# Designing a nanobody against the J domain of HscB

The target is the J domain of the co-chaperone protein HscB homolog from Pseudomonas aeruginosa, and the binder is a nanobody. Residue numbers simply count along each chain as shown.

Target sequence: CHFAQFDLQPAFLVDLDELGQRYRELVRSVHPDRFADAPEREQRLALERAAQLNEAYQTLKSAPRRALYLLTL

Starting nanobody, the first template: DVQLQESGGGLVQAGGSLRLSCAASGSISSISVVGWWRQAPGKEREFVARILRGRSPLLADSVKGRFTISIDSAENTLALQMNRLKPEDTAVYYCFALDDLMYWGQGTQVTVSS

Predicted structure:
């Protein structure tokens, strides 16, 4: 669930500053700089994780997309 | 806030070459990670290649030996040189950048015909 990725409860109203702060913290933890010396598989997985976090963030940041997403839960 | 715009896509015969460019609104050489993803119709996005500042490029196994990724600091662009293209390379190619946040371009269509 996109909300769970950010430690948030599903809701129509979202504190966008809080969402943004949590997103930046999570992206920092999987940032490619942290995996520069890791095997290529781990480097790709970190980038894939960053892309997944970004998709979740963009969905929840947009009120229309967030509302449509809530309907799928 | 980084804006990205891809160019250079088009129709090319199998075995041919194509060079994609990605223009950035900020200094591309100052961005920690820049690269390319692609998405074929009906499929999930697939990693293609990336440059991590100060490190060797990383390319997907499916494109190693055929694609080259580089930064042109003078033009402030990211490039993807695609050689020996195959129909399987047909996709929309997206430029991406990652610093504190992840940014994506709008995509450029590459179609490889037999």
């Amino acid at each position: 669930c996109h909300f769970a990725q950010f430690d948030l409860q599903p809701a129509f109203l979202v504190d966008l500053d809080e969402l943004g702060q949590r997103y930046r913290e999570l992206v920092r933890s999987v940032h490619p700089d942290r995996f520069a010396d890791a095997p290529e598989r781990e480097q790709r997985l970190a980038l894939e994780r960053a892309a997944q976090l970004n998709e979740a963030y963009q969905t929840l940041k947009s009120a229309p997309r967030r509302a449509l997403y809530l309907l799928t839960l | 806030d980084v804006q990205l715009q891809e160019s250079g896509g088009g129709l090319v015969q199998a075995g041919g070459s194509l060079r994609l460019s990605c223009a950035a609104s900020g200094s591309i050489s100052s961005i920690s990670v820049v690269g390319w993803w692609r998405q074929a119709p009906g499929k999930e996005r697939e990693f293609v290649a990336r440059i991590l500042r100060g490190r060797s490029p990383l390319l997907a196994d499916s494109v190693k030996g055929r694609f080259t990724i580089s930064i042109d600091s003078a033009e402030n662009t990211l490039a993807l040189q695609m050689n020996r293209l195959k129909p399987e390379d047909t996709a929309v190619y997206y430029c991406f950048a990652l610093d504190d946040l992840m940014y994506w371009g709008q995509g450029t269509q590459v179609t490889v015909s037999s």

Nothing described here has been made or tested in a laboratory: the structures and the binding effects are all computed predictions.

## CDR2 at Pro32 and Ala36

What does a change of branching do at position 52? In the template, the binder's Leu52 sits in CDR2 and packs against the target's Pro32, Asp33 and Ala36. The swap is L52I, which keeps the side chain hydrophobic and the same size but moves the branch next to the backbone. It is predicted to weaken binding, so Leu52 stays. The model does not place Ile52 reliably, so its contacts can't be read. The shifted branch may suit this surface less well, since little else differs.

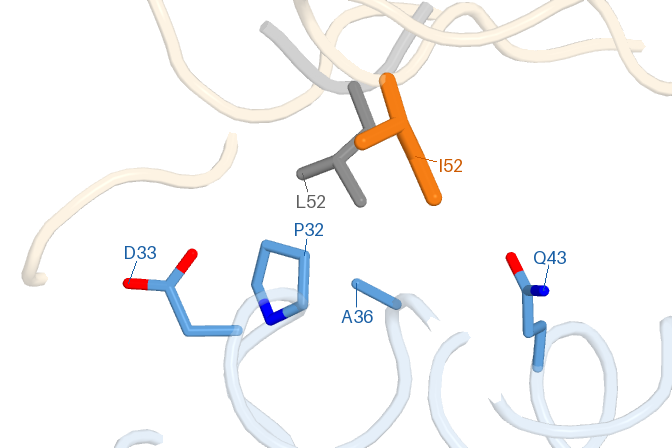
L52I in CDR2, with the old side chain in gray, the new one in orange and the target's Pro32, Asp33, Ala36 and Gln43 in blue. The close-ups each come from a single predicted structure, whose polar contacts are dashed; the text counts only contacts that most of the models share.

## CDR3 beside His31 and Pro32

Can this stretch of CDR3 be made more polar? The next variant combines F96H, L98N and D99E. In the template, Phe96 packs on the target's Leu47, Leu98 covers His31 and Pro32, and Asp99 makes a hydrogen bond to His31 through its backbone. Predicted affinity falls sharply, and the template is kept. No trustworthy placement emerges for the new side chains. Two of the swaps replace hydrophobic side chains with polar ones, a likely handicap against Leu47 and Pro32, but the variant can't say which swap matters most.

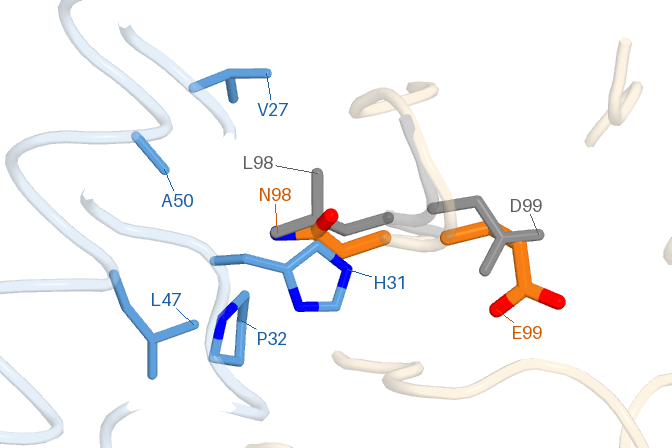
L98N and D99E in CDR3, near the target's Val27, His31, Pro32, Leu47 and Ala50.

Does the charge on Asp99 matter? The swap D99N tests this almost perfectly, because Asn has nearly the same shape as Asp but is neutral. The old residue's listed contact is its backbone hydrogen bond to the target's His31. Predicted affinity is essentially unchanged, and the template keeps Asp99. Asn99 makes the same backbone hydrogen bond, which probably explains the result: a contact made by the backbone need not depend on the side chain's charge.

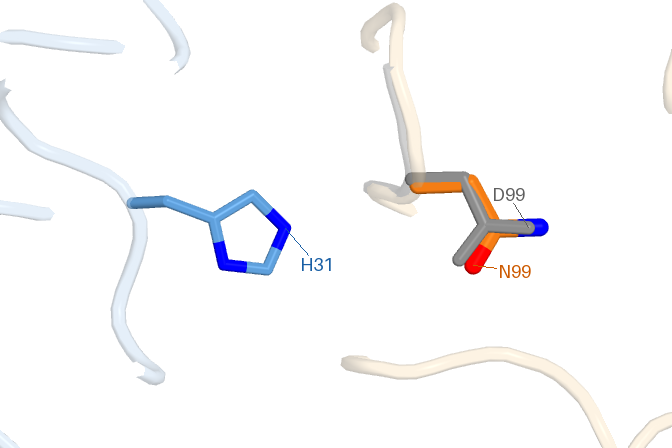
D99N in CDR3, beside the target's His31.

What if only position 98 turns polar? Here L98Q is the single swap, replacing the Leu that packs on the target's His31 and Pro32. It is computed to be unfavorable, though less severely than the earlier triple swap that included L98N. Leu98 remains. The position of Gln98 is too uncertain to describe. In this template, a polar side chain probably gives up some of the hydrophobic contact that Leu makes with Pro32.

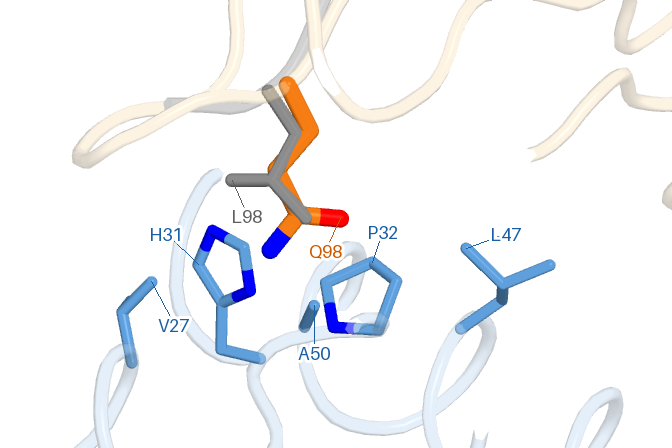
L98Q in CDR3, near the target's Val27, His31, Pro32, Leu47 and Ala50.

## The far end of CDR3

Which hydrophobic side chain suits position 101? Leu101 lies near the end of CDR3 and packs on the target's Tyr23 and Arg24. The swap L101M trades it for a longer, unbranched side chain. Predicted affinity rises, and Met101 becomes part of the template. It now packs on Tyr23 and Tyr57, although the neighboring Met102 and Trp104 both lose hydrogen bonds to Asn54. A flexible, sulfur-containing side chain often sits well against aromatic rings, which may outweigh those losses.

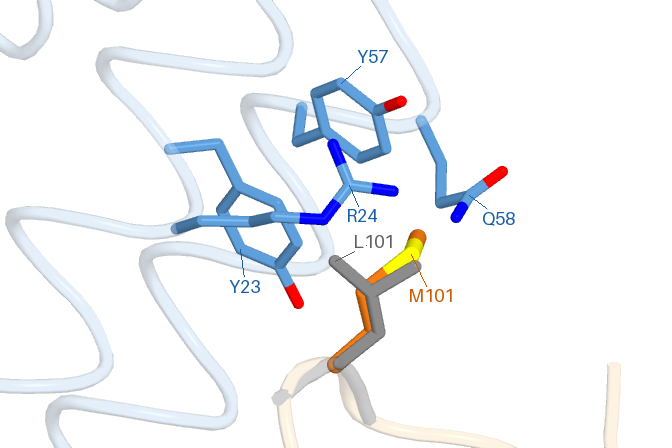
L101M in CDR3, near the target's Tyr23, Arg24, Tyr57 and Gln58.

Is the Met next door just as replaceable? In the updated template, Met102 packs on the target's Ala50, Ala51 and Asn54, and its backbone hydrogen-bonds to Tyr23. The swap M102I keeps the position hydrophobic but makes the side chain shorter and branched. It is predicted to weaken binding by a large margin, so Met102 stays. There is no dependable view of Ile102 at the interface. Since both residues are hydrophobic, shape is the likelier problem, with Met's slender chain perhaps fitting better here.

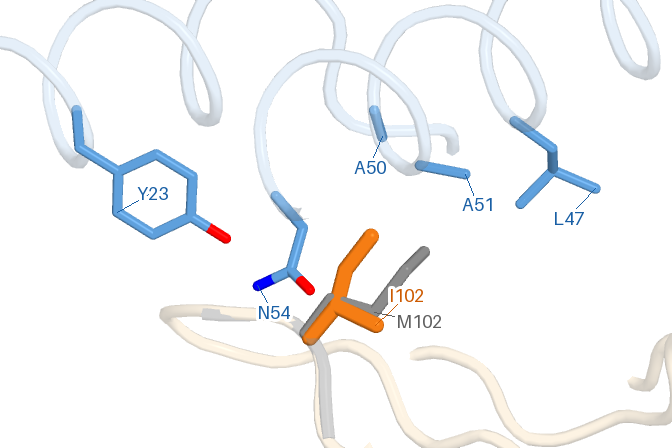
M102I in CDR3, near the target's Tyr23, Leu47, Ala50, Ala51 and Asn54.

How does the middle of CDR3 respond to L98Y, D99E and D100G together? Leu98 still packs on His31 and Pro32, Asp99 still offers its backbone to His31, and Asp100 forms a salt bridge with the target's Arg24. The combination is computed to be strongly unfavorable, and the template does not change. The new side chains can't be placed with confidence. Gly100 has no side chain with which to pair with Arg24, a plausible part of the loss, but the three effects can't be separated.

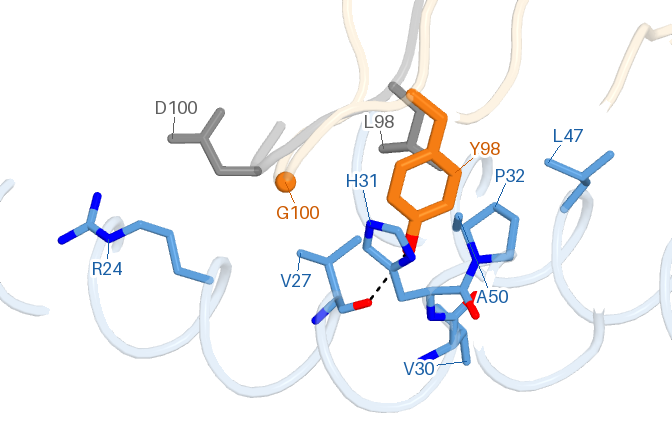
L98Y and D100G in CDR3, near the target's Arg24, Val27, Val30, His31, Pro32, Leu47 and Ala50.

## CDR2 along Glu40, Gln43 and Leu47

Is there use for an aromatic ring at position 58? Leu58, at the end of CDR2, packs on the target's Glu40, and the swap is L58F. Predicted affinity falls, and Leu58 is retained. Phe58 still packs on Glu40. Around it, Ser32 gains a hydrogen bond to Asp33 and Leu98 reaches Ala50, while Lys64 loses its salt bridge with Glu40 and Met102 loses Ala50. That balance is mixed and doesn't settle the matter; perhaps a larger hydrophobic ring simply gains little beside a charged residue.

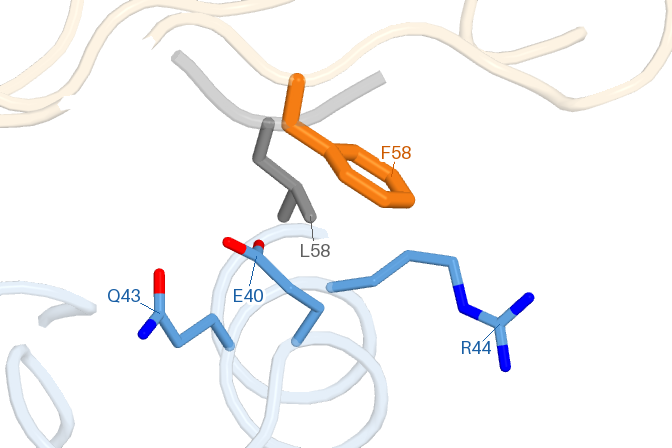
L58F in CDR2, near the target's Glu40, Gln43 and Arg44.

What happens when aromatic residues replace charged ones at several positions? This variant carries R50Y, R55F and D99Y. Arg50 hydrogen-bonds to the target's Gln43 and packs on Leu47; Arg55 packs on Ala36 and forms a salt bridge with Asp37; Asp99 makes its backbone hydrogen bond to His31. Predicted affinity drops steeply, leaving the template as it was. Tyr50 and Tyr99 preserve the contacts of the residues they replace, and Leu98 adds packing on Ala50. Phe55 keeps Ala36 but, being uncharged, loses the salt bridge with Asp37. That is a reasonable suspect, not an isolated cause.

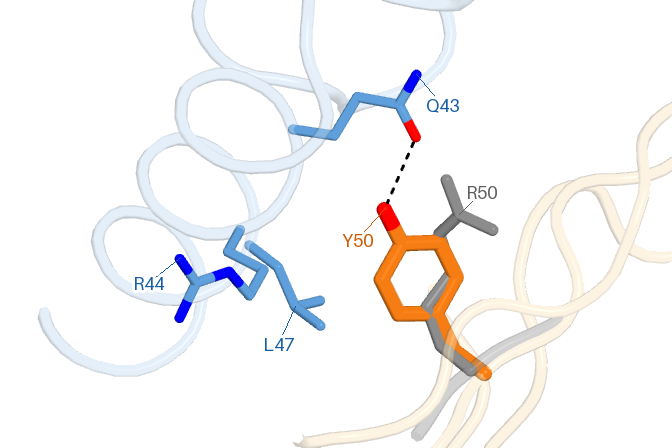
R50Y in CDR2, near the target's Gln43, Arg44 and Leu47.

How does R50Y fare in other company? This time it comes with L52Y and L98S. Arg50 has the contacts just described, Leu52 packs on Pro32, Asp33 and Ala36, and Leu98 packs on His31 and Pro32. The set is predicted to strengthen binding greatly, and all three swaps enter the template. Tyr50 keeps the hydrogen bond to Gln43 and packs on Gln43, Arg44 and Leu47. Tyr52 covers Pro32, Phe35, Ala36 and Gln43, while Ser98 makes only slight contact with Pro32. Nearby, Ser32 now packs on Pro32 and hydrogen-bonds to Asp33, though Lys64 loses its salt bridge with Glu40. The broad aromatic side chains of the two Tyr residues probably help, but the gain belongs to the set.

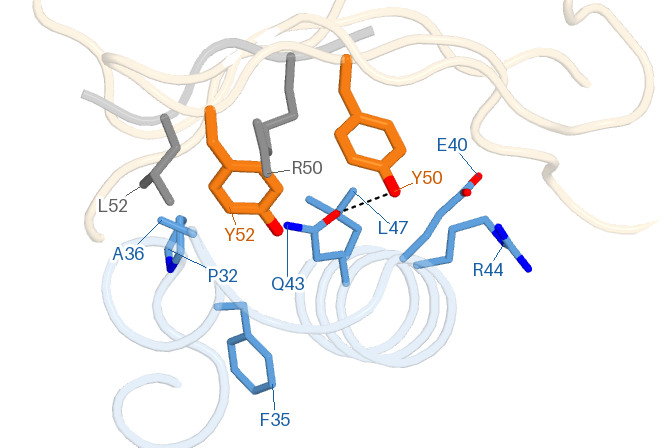
L52Y and R50Y in CDR2, near the target's Pro32, Phe35, Ala36, Glu40, Gln43, Arg44 and Leu47.

What does Tyr50 contribute once it is in place? The next variant joins Y50G with F96Y and D99N. Tyr50 has the contacts with Gln43, Arg44 and Leu47 just listed, Phe96 packs on Leu47, and Asp99 now only grazes His31 and Pro32. Binding is predicted to weaken greatly, so the template stands. The model gives no reliable arrangement for the replacements. Gly50 removes a whole side chain from a well-used position, which likely costs something, but F96Y could contribute too.

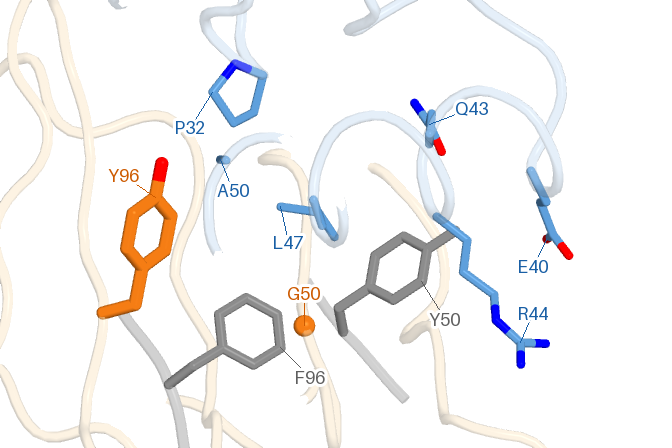
Y50G in CDR2 and F96Y in CDR3, near the target's Pro32, Glu40, Gln43, Arg44, Leu47 and Ala50.

## CDR1 and its neighbors

Would a larger side chain in CDR1 cover more of the target? Val33 packs on Pro32, and the swap is V33F. It is computed to be highly unfavorable, and Val33 remains. Phe33 does reach both Pro32 and Leu47, and Tyr52 gains a hydrogen bond to the backbone of Pro32. Yet Ser32 loses its packing on Pro32, and Arg45 loses both its salt bridge with Glu48 and its packing on Ala51. The bulky ring may be disturbing its neighbors.

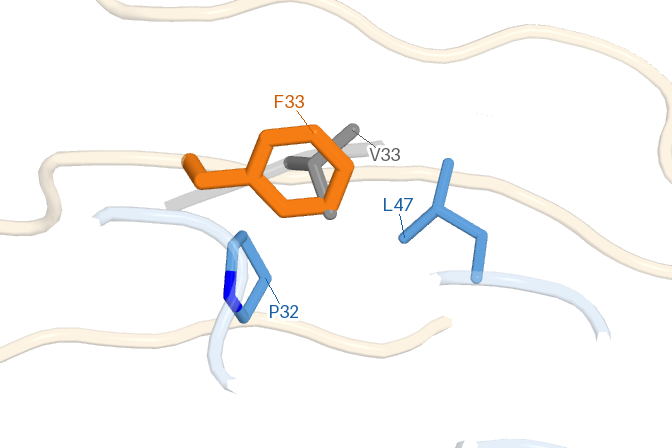
V33F in CDR1, near the target's Pro32 and Leu47.

Can the aromatic surface be redistributed? One variant makes Y52Q, S98F and M102F at once. Tyr52 packs on Pro32, Phe35, Ala36 and Gln43; Ser98 touches Pro32 only lightly; Met102 packs on Leu47 and Ala51, with a backbone hydrogen bond to Asn54. Predicted affinity falls by a wide margin, and none of the swaps is kept. Phe98 packs on Val27, His31, Pro32, Leu47 and Ala50, and Phe102 finds Ala50, Ala51 and Asn54. Gln52 hydrogen-bonds to Asp33 and to the backbone of Pro32, but packs only on Ala36. Arg53 also loses its salt bridge with Asp33. With so much gained and lost together, the contacts don't reveal a single cause.

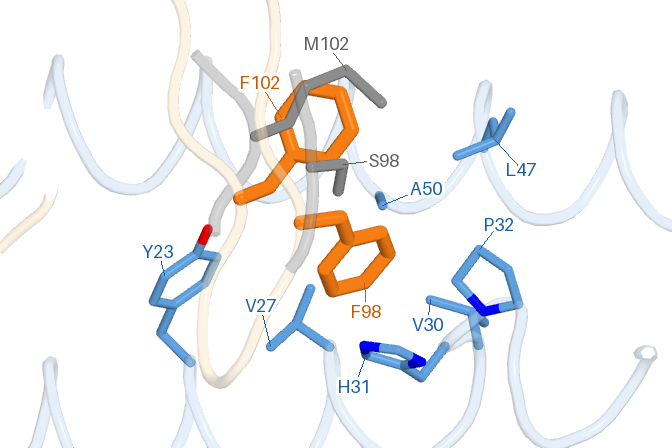
M102F and S98F in CDR3, near the target's Tyr23, Val27, Val30, His31, Pro32, Leu47 and Ala50.

Is a smaller enlargement at position 33 easier to absorb? V33L adds just one carbon to the Val that packs on Pro32. Binding is predicted to weaken, less drastically than with Phe, and Val33 stays. Leu33 still packs on Pro32, but Arg53 loses its salt bridge with Asp33 and Met102 its packing on Leu47. As with Phe, the extra bulk may be unsettling nearby contacts.

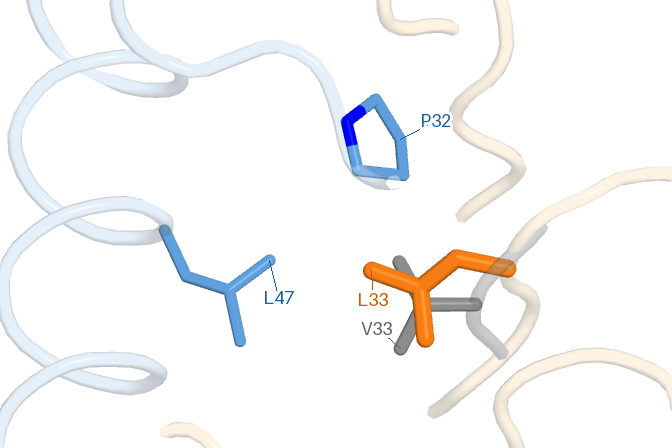
V33L in CDR1, near the target's Pro32 and Leu47.

## CDR2 and CDR3 together

How do charge and polarity play out across both loops? Y52E, R55K and D100N are made together. Tyr52 has its broad packing around Pro32, Arg55 forms a salt bridge with Asp37, and Asp100 hydrogen-bonds to His31. The result is a large predicted loss of affinity, and the template is unchanged. How the new residues would sit is unclear. Glu52 would bring a negative charge to a site near the target's Asp33, a likely penalty, though the other swaps may share the blame.

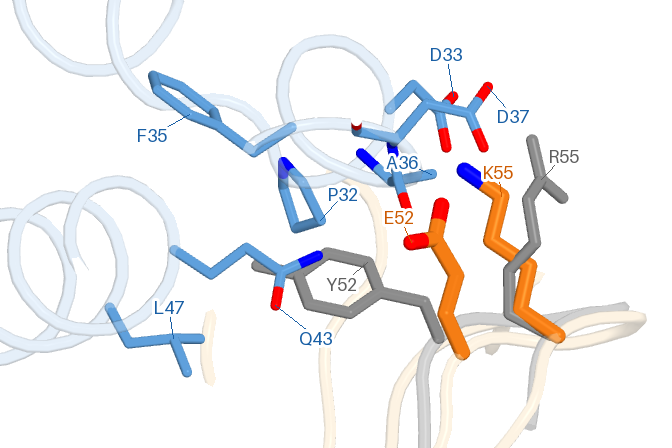
Y52E and R55K in CDR2, laid onto the template's pose near the target's Pro32, Asp33, Phe35, Ala36, Asp37, Gln43 and Leu47.

And if position 52 stays aromatic while its surroundings change? This variant has Y50K, Y52W and D100L. Tyr50 works against Gln43, Arg44 and Leu47, Tyr52 against Pro32, Phe35, Ala36 and Gln43, and Asp100 hydrogen-bonds to His31. The combination is predicted to weaken binding severely, and the template holds. Again, the model offers no firm view of the new contacts. Lys50 would place a positive charge near the target's Arg44, which may hurt, but Trp52 and Leu100 can't be cleared.

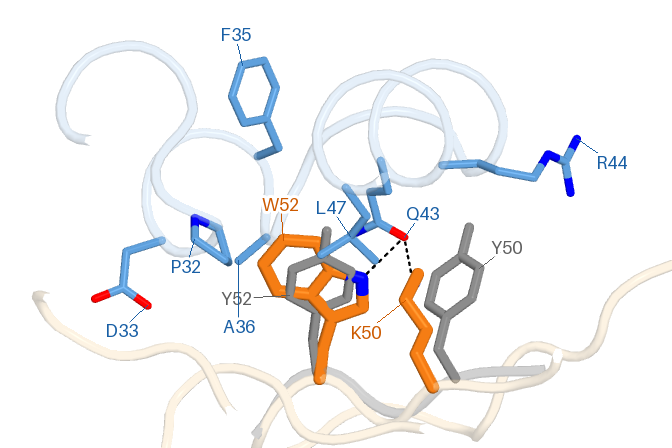
Y52W and Y50K in CDR2, near the target's Pro32, Asp33, Phe35, Ala36, Gln43, Arg44 and Leu47.

## The best design

The best predicted design is the template that carries L101M, R50Y, L52Y and L98S. Its computed affinity is far above that of the starting nanobody, and its interface is modelled with moderate confidence.

Final nanobody: DVQLQESGGGLVQAGGSLRLSCAASGSISSISVVGWWRQAPGKEREFVAYIYRGRSPLLADSVKGRFTISIDSAENTLALQMNRLKPEDTAVYYCFASDDMMYWGQGTQVTVSS

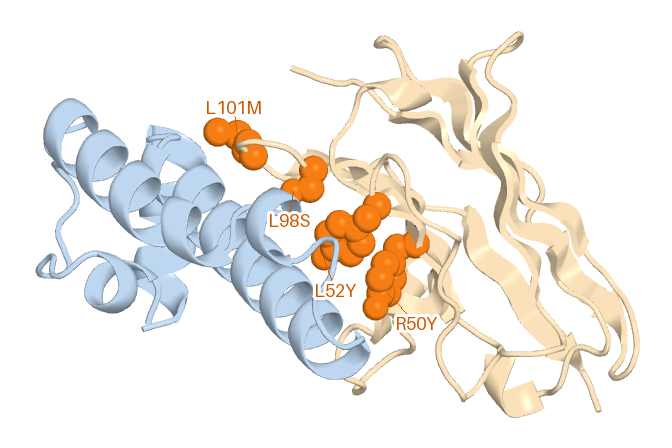
The whole final complex, with the target in pale blue, the binder in pale orange and the side chains that differ from the start as orange spheres.

## What this target wants from a binder

The predictions favor a binder that covers Pro32 and the neighboring helix surface with CDR2, while CDR3 reaches Leu47, Ala51 and the tyrosines at 23 and 57. At positions 50 and 52, they favor Tyr as a pair, alongside Ser98. Every later variant that replaced either Tyr fared much worse, but always with other swaps, so neither has an isolated value.

The clearest lessons come from single swaps. Position 33 favors compact Val over Leu or Phe. Position 101 favors Met over Leu, and position 102 favors Met over Ile. Position 58 favors Leu over Phe. At position 99, Asp and Asn were interchangeable in the starting design.

Position 98 depends on its setting: Gln was worse than Leu in the starting design, yet Ser belongs to the best set. Keeping Phe96 against Leu47, Arg55 opposite Asp37 and Asp100 near His31 is the cautious choice, since changes there appeared only in losing combinations.

What the predictions advise against is extra bulk at 33, a branched replacement for Met102, and, more tentatively, a negative charge at 52 or the loss of the side chain at 50. They also warn that added contacts alone don't guarantee a better design: Phe33 touched more of the target, and was still predicted to bind far less well.